# Side-chain swaps in an antibody Fv against a Sphingomonas DUF4102 protein

The target was a DUF4102 domain-containing protein from Sphingomonas.

Target sequence: MALTALAIRNAKPRAKPHKLADAHSLYLLITPSGAKYWRLGYRFLDKQKTLALGVWPDVGLAEARDKRDAARKLIADSVDPLIETRRRKLCAQIDATIFQGCRRGMVS

Starting Fv, with heavy (HC) and light (LC) chains each numbered sequentially: VH: QVKLQQSGAEFVKAGASVKLSCKTSGYTGDFYIFHWVKQSPGQGLEWIGEILTDMGLTNYNQKFKGKATLTVDKSSSTAYMHLNSLTSEDSAVYYCTSVNEDDPSWGQGTTVTVSS VL: DIELTQSPLSLPVSLGDQASISCTSSQSVLSSNGYNSLHWYLQKPGQSPKLLIYTVSNLDSGVPDRFSGSGSGTDFTLKISRVEAADLGIYFCSQADQNNITFGGGTKLEIK

This is the structural model for those sequences.
């Protein structure tokens, strides 16, 4: 069942965390305080994993779907999107000299 | 059943900082949501904030932004709350609670006493 | 923020009495799908709070059926049909909306 922006705006927290599902294992996790987190469930090398895709409303429904689709392309290419996210984060923290080595594919 | 063990009582001077811990055992899910709750003298309860354990994402009561910082160490299954710039108004019992799809579990509370 | 007002602040009872505790919210807590995010906690003397009733009327696991919850919108009630010694303590209502959780001020159920 596909989400709508209206359903997301109207979702209320419960005593326990709960999920609003979209297509292709994208879902919105609603915490007991009402925080709304985009998550993607996926399998990689026979392990079930979860990728954070952002926080509603900073990341809207269309952007969350775009991020899901980008992550699914990585999975199809046998690239773990969680590791790719970590790589990008590490490269952003390195100064200009180290960044050039990171750009060459994590120093080969 | 999940059990939560909170760190011991703190007696600290005004202006200091304190880091409280909440260690879980019996955890069986992919994530927990830890909440922190302040109970002031006179028994009032205030929600401080929550942290999603697998991603470290937080949501704070606006009143406690800048006062409290929530973190989690996934390898030790321990949630932390750092309280800075303590005043006598921060003297209270602080509870952690945790929840996933099961009923909430509560820690035993940590008493913080701030002296001038 | 939604404020929760509990009444009474203190409720002295004899064992076996019926007890009734009120929680009133400053705004409706009813969701568009009929969900009220209003919960009740009991804090027994010297203990941490524990969930008693969730979503207005659902008893938490192990809670005896002499407890009941009711209400909608802004007005909510917790009832105990026959008070036992184990029921003494402070009762809090809570709600969650707009990325915040708030609690009522508490009602102390105590022996006369």
């Amino acid at each position: 069942m596909a989400l709508t922006a209206l359903a997301i705006r109207n979702a209320k927290p419960r005593a326990k965390p709960h999920k609003l599902a979209d297509a292709h294992s994208l879902y919105l996790l609603i915490t007991p305080s009402g925080a709304k987190y985009w998550r993607l469930g996926y399998r990689f090398l026979d392990k079930q994993k979860t990728l954070a895709l952002g926080v509603w409303p900073d990341v809207g429904l269309a952007e969350a779907r775009d991020k899901r689709d980008a992550a699914r392309k990585l999975i199809a290419d046998s690239v773990d999107p969680l590791i790719e996210t970590r790589r990008r984060k590490l490269c952003a923290q390195i100064d200009a000299t180290i960044f050039q080595g990171c750009r060459r594919g994590m120093v080969s | 059943q999940v059990k939560l063990q909170q760190s011991g009582a703190e007696f600290v001077k005004a202006g200091a900082s304190v880091k409280l811990s909440c260690k879980t055992s019996g955890y069986t899910g992919d994530f927990y949501i830890f909440h922190w709750v302040k109970q002031s003298p006179g028994q009032g309860l205030e929600w401080i904030g929550e942290i999603l354990t697998d991603m470290g994402l937080t949501n704070y009561n606006q009143k406690f932004k800048g006062k409290a910082t929530l973190t989690v160490d996934k390898s030790s299954s321990t949630a932390y709350m750092h309280l800075n710039s303590l005043t006598s108004e921060d003297s209270a019992v602080y509870y952690c609670t945790s929840v996933n799809e099961d009923d909430p579990s509560w820690g035993q509370g940590t008493t913080v006493t701030v002296s001038s | 923020d939604i404020e929760l007002t509990q009444s009474p602040l203190s409720l002295p009872v004899s064992l076996g009495d019926q007890a009734s505790i009120s929680c009133t919210s400053s705004q409706s807590v009813l969701s568009s799908n009929g969900y009220n995010s209003l919960h009740w906690y009991l804090q027994k003397p010297g203990q941490s709070p524990k969930l008693l009733i969730y979503t207005v009327s659902n008893l938490d696991s192990g809670v005896p059926d002499r407890f009941s919850g009711s209400g909608s919108g802004t007005d909510f009630t917790l009832k105990i049909s026959r008070v036992e010694a184990a029921d003494l303590g402070i009762y809090f209502c809570s709600q969650a909306d707009q990325n915040n959780i708030t609690f009522g001020g508490g009602t102390k159920l105590e022996i006369k």

All structures and binding effects were computed rather than measured, and would need confirmation by experiment.

## Trial 1: LC Q98F

The predicted outcome of LC Q98F was no real change in binding. Neither glutamine nor phenylalanine at this CDR-L3 position made a lasting contact with the target, so the ring apparently had nothing to pack against. The starting design remained the parent, the best design so far.

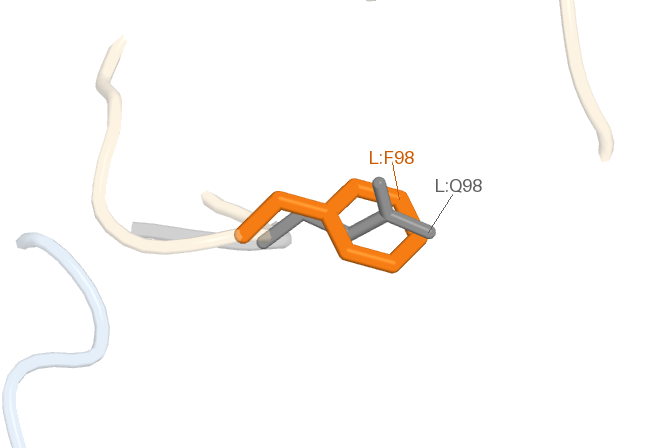
LC Q98F is shown with the old side chain gray and the new one orange; no target residue (blue in close-ups) is near enough to be drawn. Only one of the repeated predictions is pictured each time, with dashes for its possible hydrogen bonds; the text counts only contacts that most of the models share.

## Trial 2: HC M55Q

Swapping in HC M55Q left a far weaker predicted binder, which was discarded. In CDR-H2, HC Met55 had rested against the target's strand residues Arg39, Thr50, Leu51 and Ala52. With glutamine, no reliable bound structure emerged, perhaps because a flexible amide covered this patch poorly.

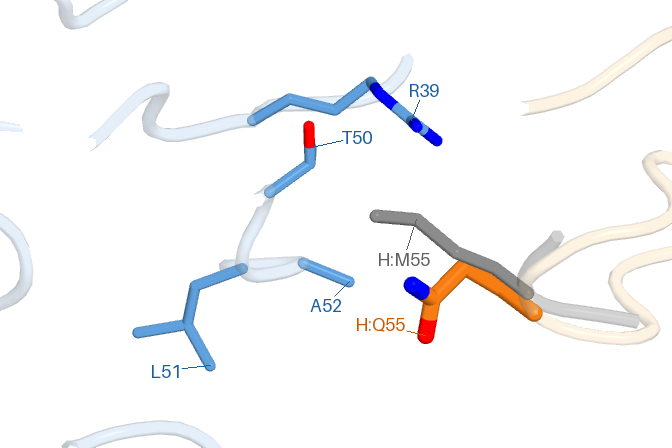
HC M55Q is shown with target Arg39, Thr50, Leu51 and Ala52.

## Trial 3: HC P104L

In the model, HC P104L made the Fv much stickier toward the target. HC Pro104 in CDR-H3 had no stable contact, and leucine only grazed target Lys16. Elsewhere, HC Asp102 gained a backbone hydrogen bond to that lysine and LC Ser37 met target Pro13, while HC Ile33 and Leu52 lost packing against target Pro32 and Leu29, respectively. Removing the rigid proline may have let the loop settle more favorably. This variant became the parent.

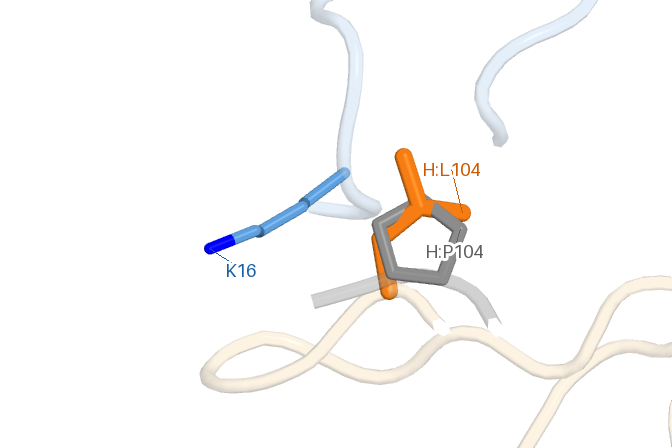
HC P104L is shown with target Lys16.

## Trial 4: HC F31W

Given HC F31W, the variant was expected to surpass the parent in binding. In the parent's CDR-H1, HC Phe31 packed against target Leu29. Tryptophan spanned both Leu29 and target Pro17, and HC Leu52 regained its contact with Leu29. The broader ring probably covered this nonpolar surface more fully, and the swap was carried forward.

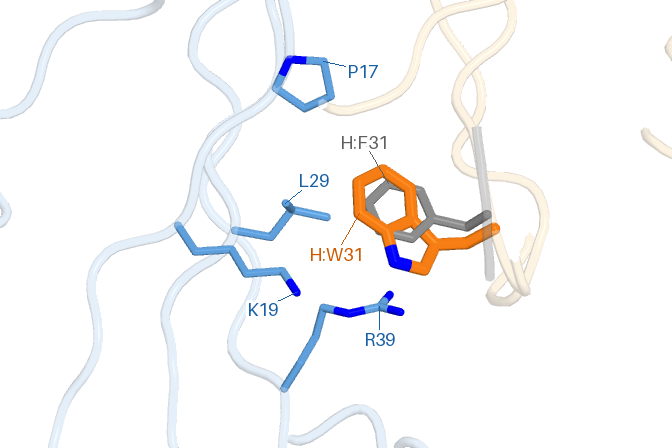
HC F31W is shown with target Pro17, Lys19, Leu29 and Arg39.

## Trial 5: LC N33D

LC N33D neither helped nor hurt computed binding. This CDR-L1 position had no persistent target contact before or after, leaving the added charge without an evident partner. The parent was retained.

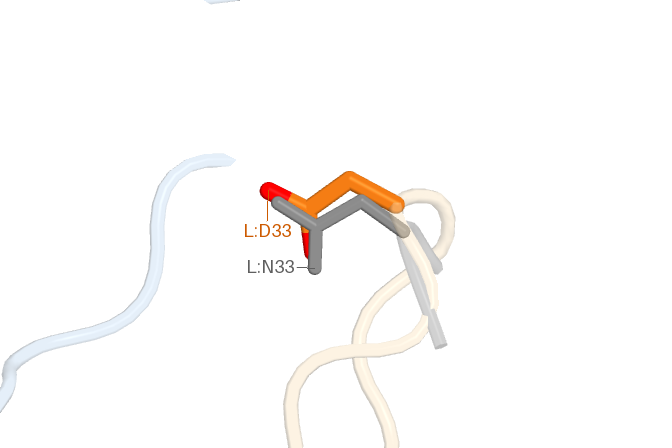
LC N33D is shown with no target residue close enough to be drawn.

## Trial 6: LC S37L

The outcome of LC S37L was a predicted loss of binding. LC Ser37 in CDR-L1 had hydrogen-bonded to the backbone of target Pro13, whereas leucine lay against target Lys12. That packing, even with a contact gained between HC Asn59 and target Ala35, apparently did not repay the lost bond. Serine was kept.

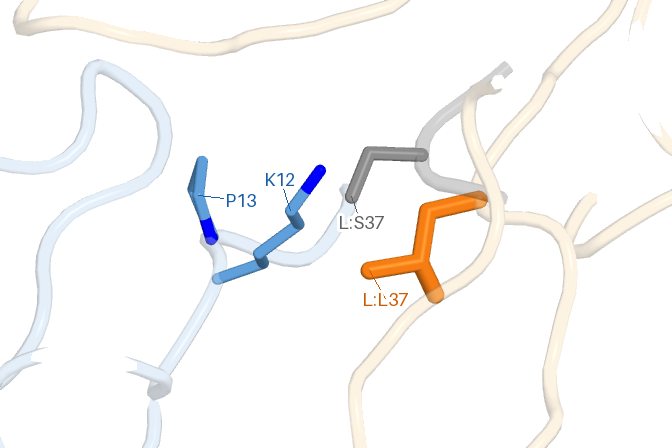
LC S37L is shown with target Lys12 and Pro13.

## Trial 7: HC E50V

Introducing HC E50V gave a much weaker binder in the model. HC Glu50 in CDR-H2 had packed against target Thr31 and hydrogen-bonded to it and to target Ser33. The variant could not be placed confidently on the target, probably because the short, nonpolar valine could not engage those hydroxyls. The swap was dropped.

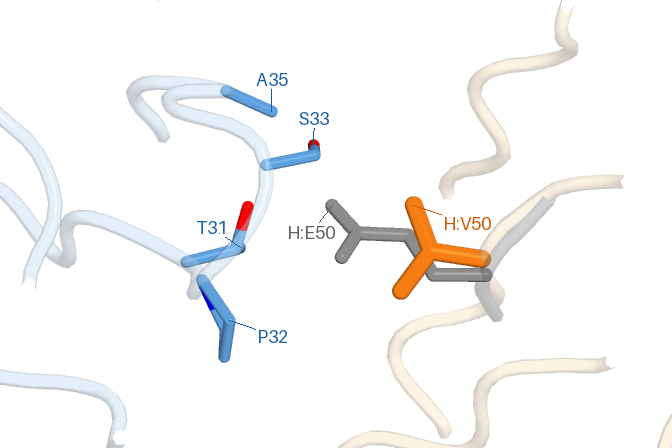
HC E50V is laid onto the parent's pose, with target Thr31, Pro32, Ser33 and Ala35.

## Trial 8: HC N100D

With HC N100D, the variant was expected to bind about as well as the parent. Like asparagine, the similarly sized aspartate in CDR-H3 only brushed target Lys16 and Pro17. HC Asn59 gained packing against target Ala35, and LC Ser32 a hydrogen bond to target Asn10, without a clear net benefit. The parent was unchanged.

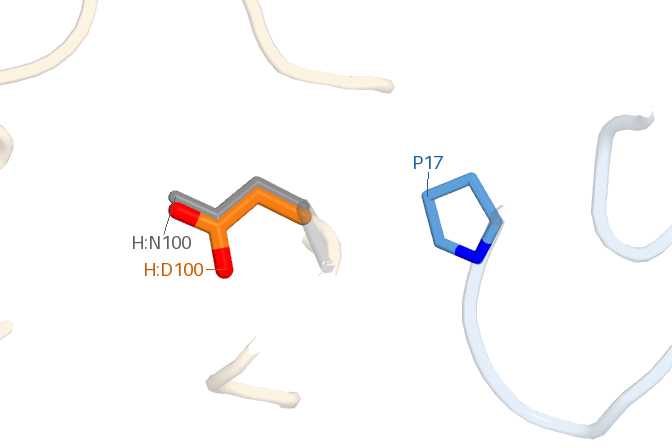
HC N100D is shown with target Pro17.

## Trial 9: LC N100E

Binding was computed for LC N100E, which made little difference. LC Asn100 in CDR-L3 had shared a main-chain hydrogen bond with target Ser33, which glutamate scarcely touched. LC Asn99 also lost its bonds to the backbone of target Ser33 and Ala35. The contacts did not explain why these losses were tolerated. The swap was not adopted.

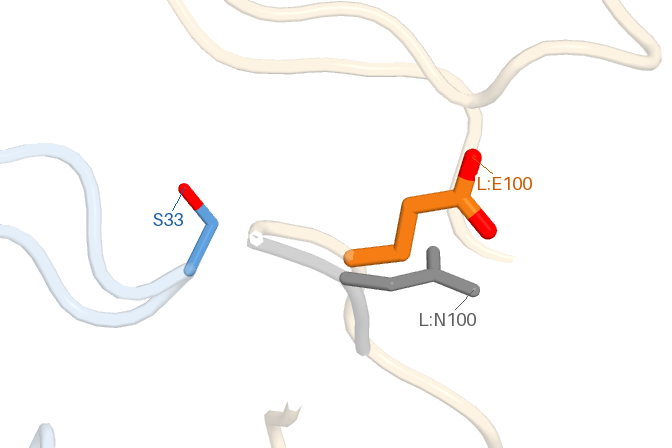
LC N100E is shown with target Ser33.

## Trial 10: HC N100W

The predicted result of HC N100W was a large loss of binding. HC Asn100 had lightly touched target Lys16 and Pro17, and tryptophan yielded no dependable pose. Since aspartate had been tolerated, the likely problem was bulk crowding CDR-H3 or the target loop. The parent stood.

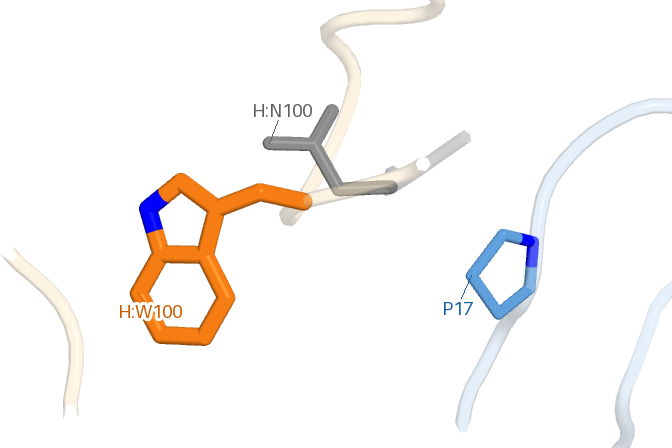
HC N100W is shown with target Pro17.

## Trial 11: LC I101R

Swapping in LC I101R left the Fv a far weaker modelled binder. Arginine in CDR-L3 packed against target Pro32 and Ser33 as isoleucine had, so the contacts alone did not account for the loss. Burying a long, charged side chain there may have been costly. Isoleucine was retained.

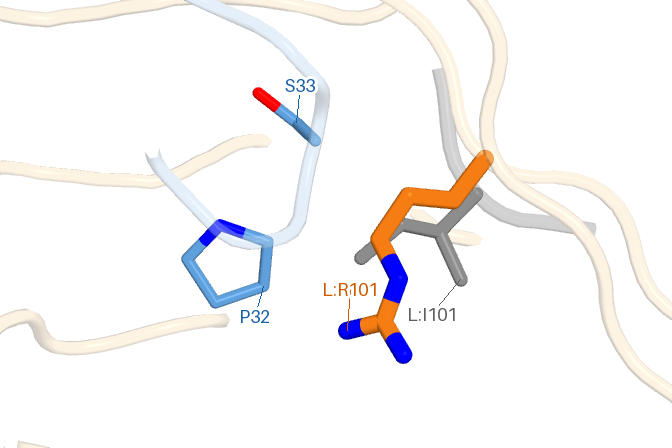
LC I101R is shown with target Pro32 and Ser33.

## Trial 12: HC L57F + HC T58I + LC I101A

Together, HC L57F + HC T58I + LC I101A were predicted to make the Fv much less sticky toward the target. In CDR-H2, HC Phe57 kept leucine's contact with target Tyr37 and added target Ala52 and Val55, while HC position 58 still only skimmed Tyr37. LC Asp97 gained packing against target Lys12, but LC Ala101 lost isoleucine's hold on target Pro32 and Ser33. That gap was a plausible cause, although no swap was tested alone. None was kept.

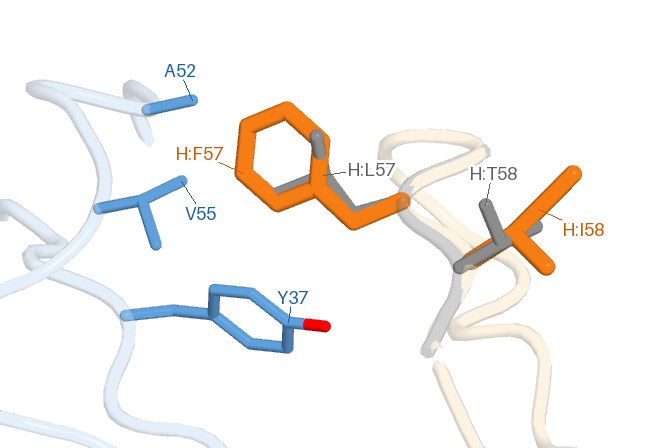
HC L57F + HC T58I are shown with target Tyr37, Ala52 and Val55.

## Trial 13: HC D103W

Given HC D103W, the variant was expected to roughly equal the parent. HC Asp103 in CDR-H3 had formed a salt bridge with target Lys16 in the starting design, but made only glancing contact in the parent. Tryptophan did likewise, suggesting that the charge contributed little at this stage. The parent was retained.

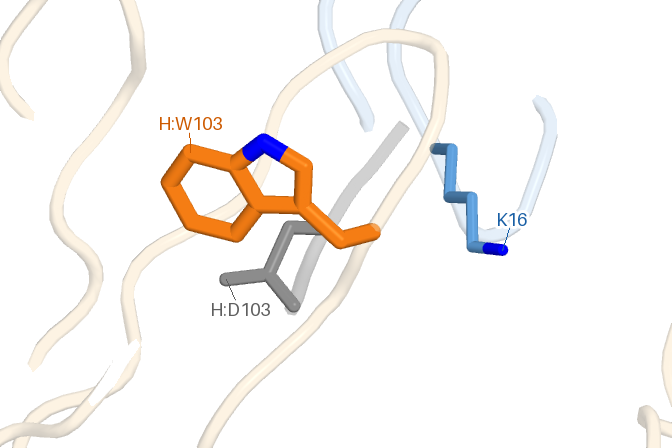
HC D103W is shown with target Lys16.

## Trial 14: HC M55H + HC L57E + LC D60E

The combination HC M55H + HC L57E + LC D60E helped predicted binding. HC Met55 had packed against target Arg39, Thr50 and Ala52. Histidine packed against target Arg39, Leu51 and Ala52 and hydrogen-bonded to the side chain and backbone of Thr50, its flat ring perhaps fitting where glutamine had not. HC Glu57 preserved the contact with target Tyr37 and added a salt bridge to Arg39. In CDR-L2, LC Glu60 formed a salt bridge with target Lys16, which the shorter aspartate had hardly reached.

HC Asp30 also gained contact with target Thr50, and HC Trp31 gained packing against target Lys19 and a hydrogen bond to target Tyr27. LC Asp97 lost its salt bridge to target Lys12. Better charge pairing probably contributed, but the swaps' effects could not be separated. All three entered the parent.

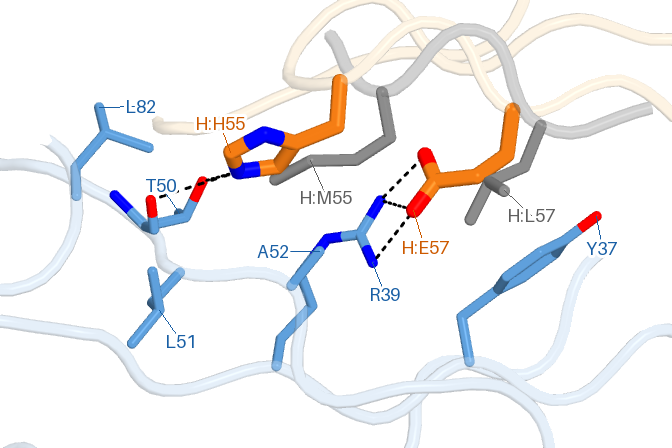
HC M55H + HC L57E are shown with target Tyr37, Arg39, Thr50, Leu51, Ala52 and Leu82.

## Trial 15: LC S31G

The computed outcome of LC S31G was no appreciable change in binding. LC Ser31 in CDR-L1 had made marginal contact with target Lys12, and its loss with glycine apparently cost little. The swap was not carried forward.

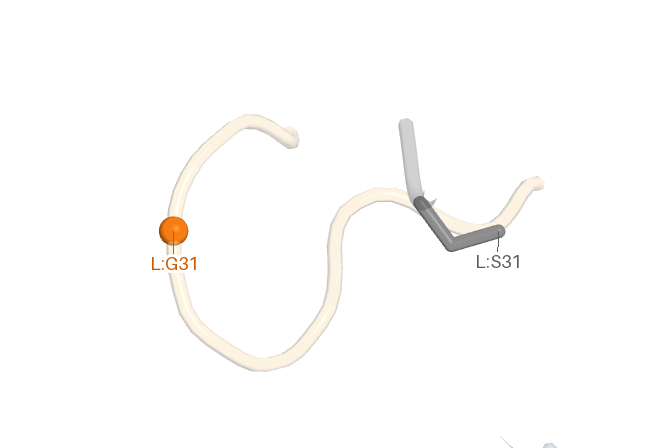
LC S31G is shown with the parent laid onto the new pose and no target residue near enough to be drawn.

## Trial 16: HC E57M + LC Q98I + LC N100T

Swapping in HC E57M + LC Q98I + LC N100T left a weaker predicted binder. HC Met57 still lay against target Tyr37 but could not form the salt bridge to target Arg39. LC Ile98 brushed target Ser33, as glutamine had, and also target Gly34, while LC Thr100 kept the main-chain bond to Ser33. LC Asp97 recovered its salt bridge to target Lys12, but HC Asp30 and Trp31 lost the contacts gained in trial 14. Losing the charge at HC position 57 was a plausible cause, though it was not isolated. The swaps were discarded.

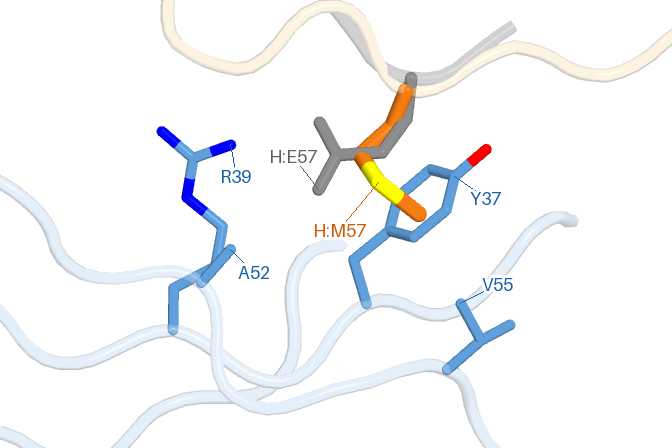
HC E57M is shown with target Tyr37, Arg39, Ala52 and Val55.

## HC F31W + HC M55H + HC L57E + HC P104L + LC D60E

The best design, from trial 14, carried these five swaps and was predicted to bind far better than the start, with a confidently modelled interface.

Final Fv: VH: QVKLQQSGAEFVKAGASVKLSCKTSGYTGDWYIFHWVKQSPGQGLEWIGEILTDHGETNYNQKFKGKATLTVDKSSSTAYMHLNSLTSEDSAVYYCTSVNEDDLSWGQGTTVTVSS VL: DIELTQSPLSLPVSLGDQASISCTSSQSVLSSNGYNSLHWYLQKPGQSPKLLIYTVSNLESGVPDRFSGSGSGTDFTLKISRVEAADLGIYFCSQADQNNITFGGGTKLEIK

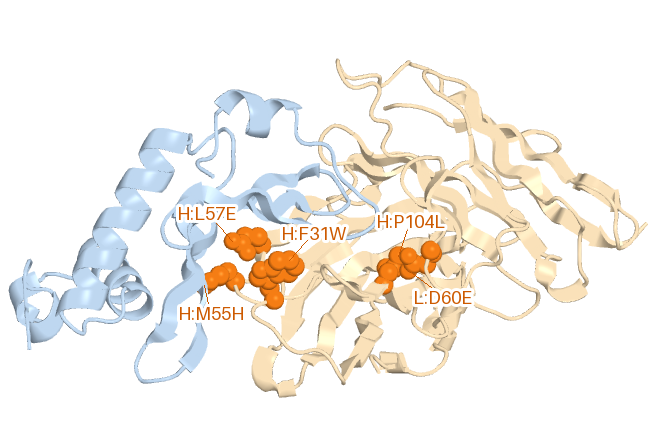
The final complex is shown with the target pale blue, the Fv pale orange and the side chains that differ from the start as orange spheres.

The predictions favored a close fit around the target's Thr31–Ser33 segment, with a hydrogen-bonding glutamate at HC 50 and a nonpolar isoleucine at LC 101. They also favored a broad aromatic at HC 31 over target Pro17 and Leu29, a small hydrogen-bond donor at LC 37, and leucine over proline at HC 104. Glutamates at HC 57 and LC 60, facing target Arg39 and Lys16, were favored as a set with a histidine at HC 55 that both packed and hydrogen-bonded.

Swaps at loosely engaged positions mostly changed little, although HC 100 and 104 showed that these could matter greatly. The predictions argued against tryptophan at HC 100, valine at HC 50, glutamine at HC 55, leucine at LC 37, and arginine or, less certainly, alanine at LC 101.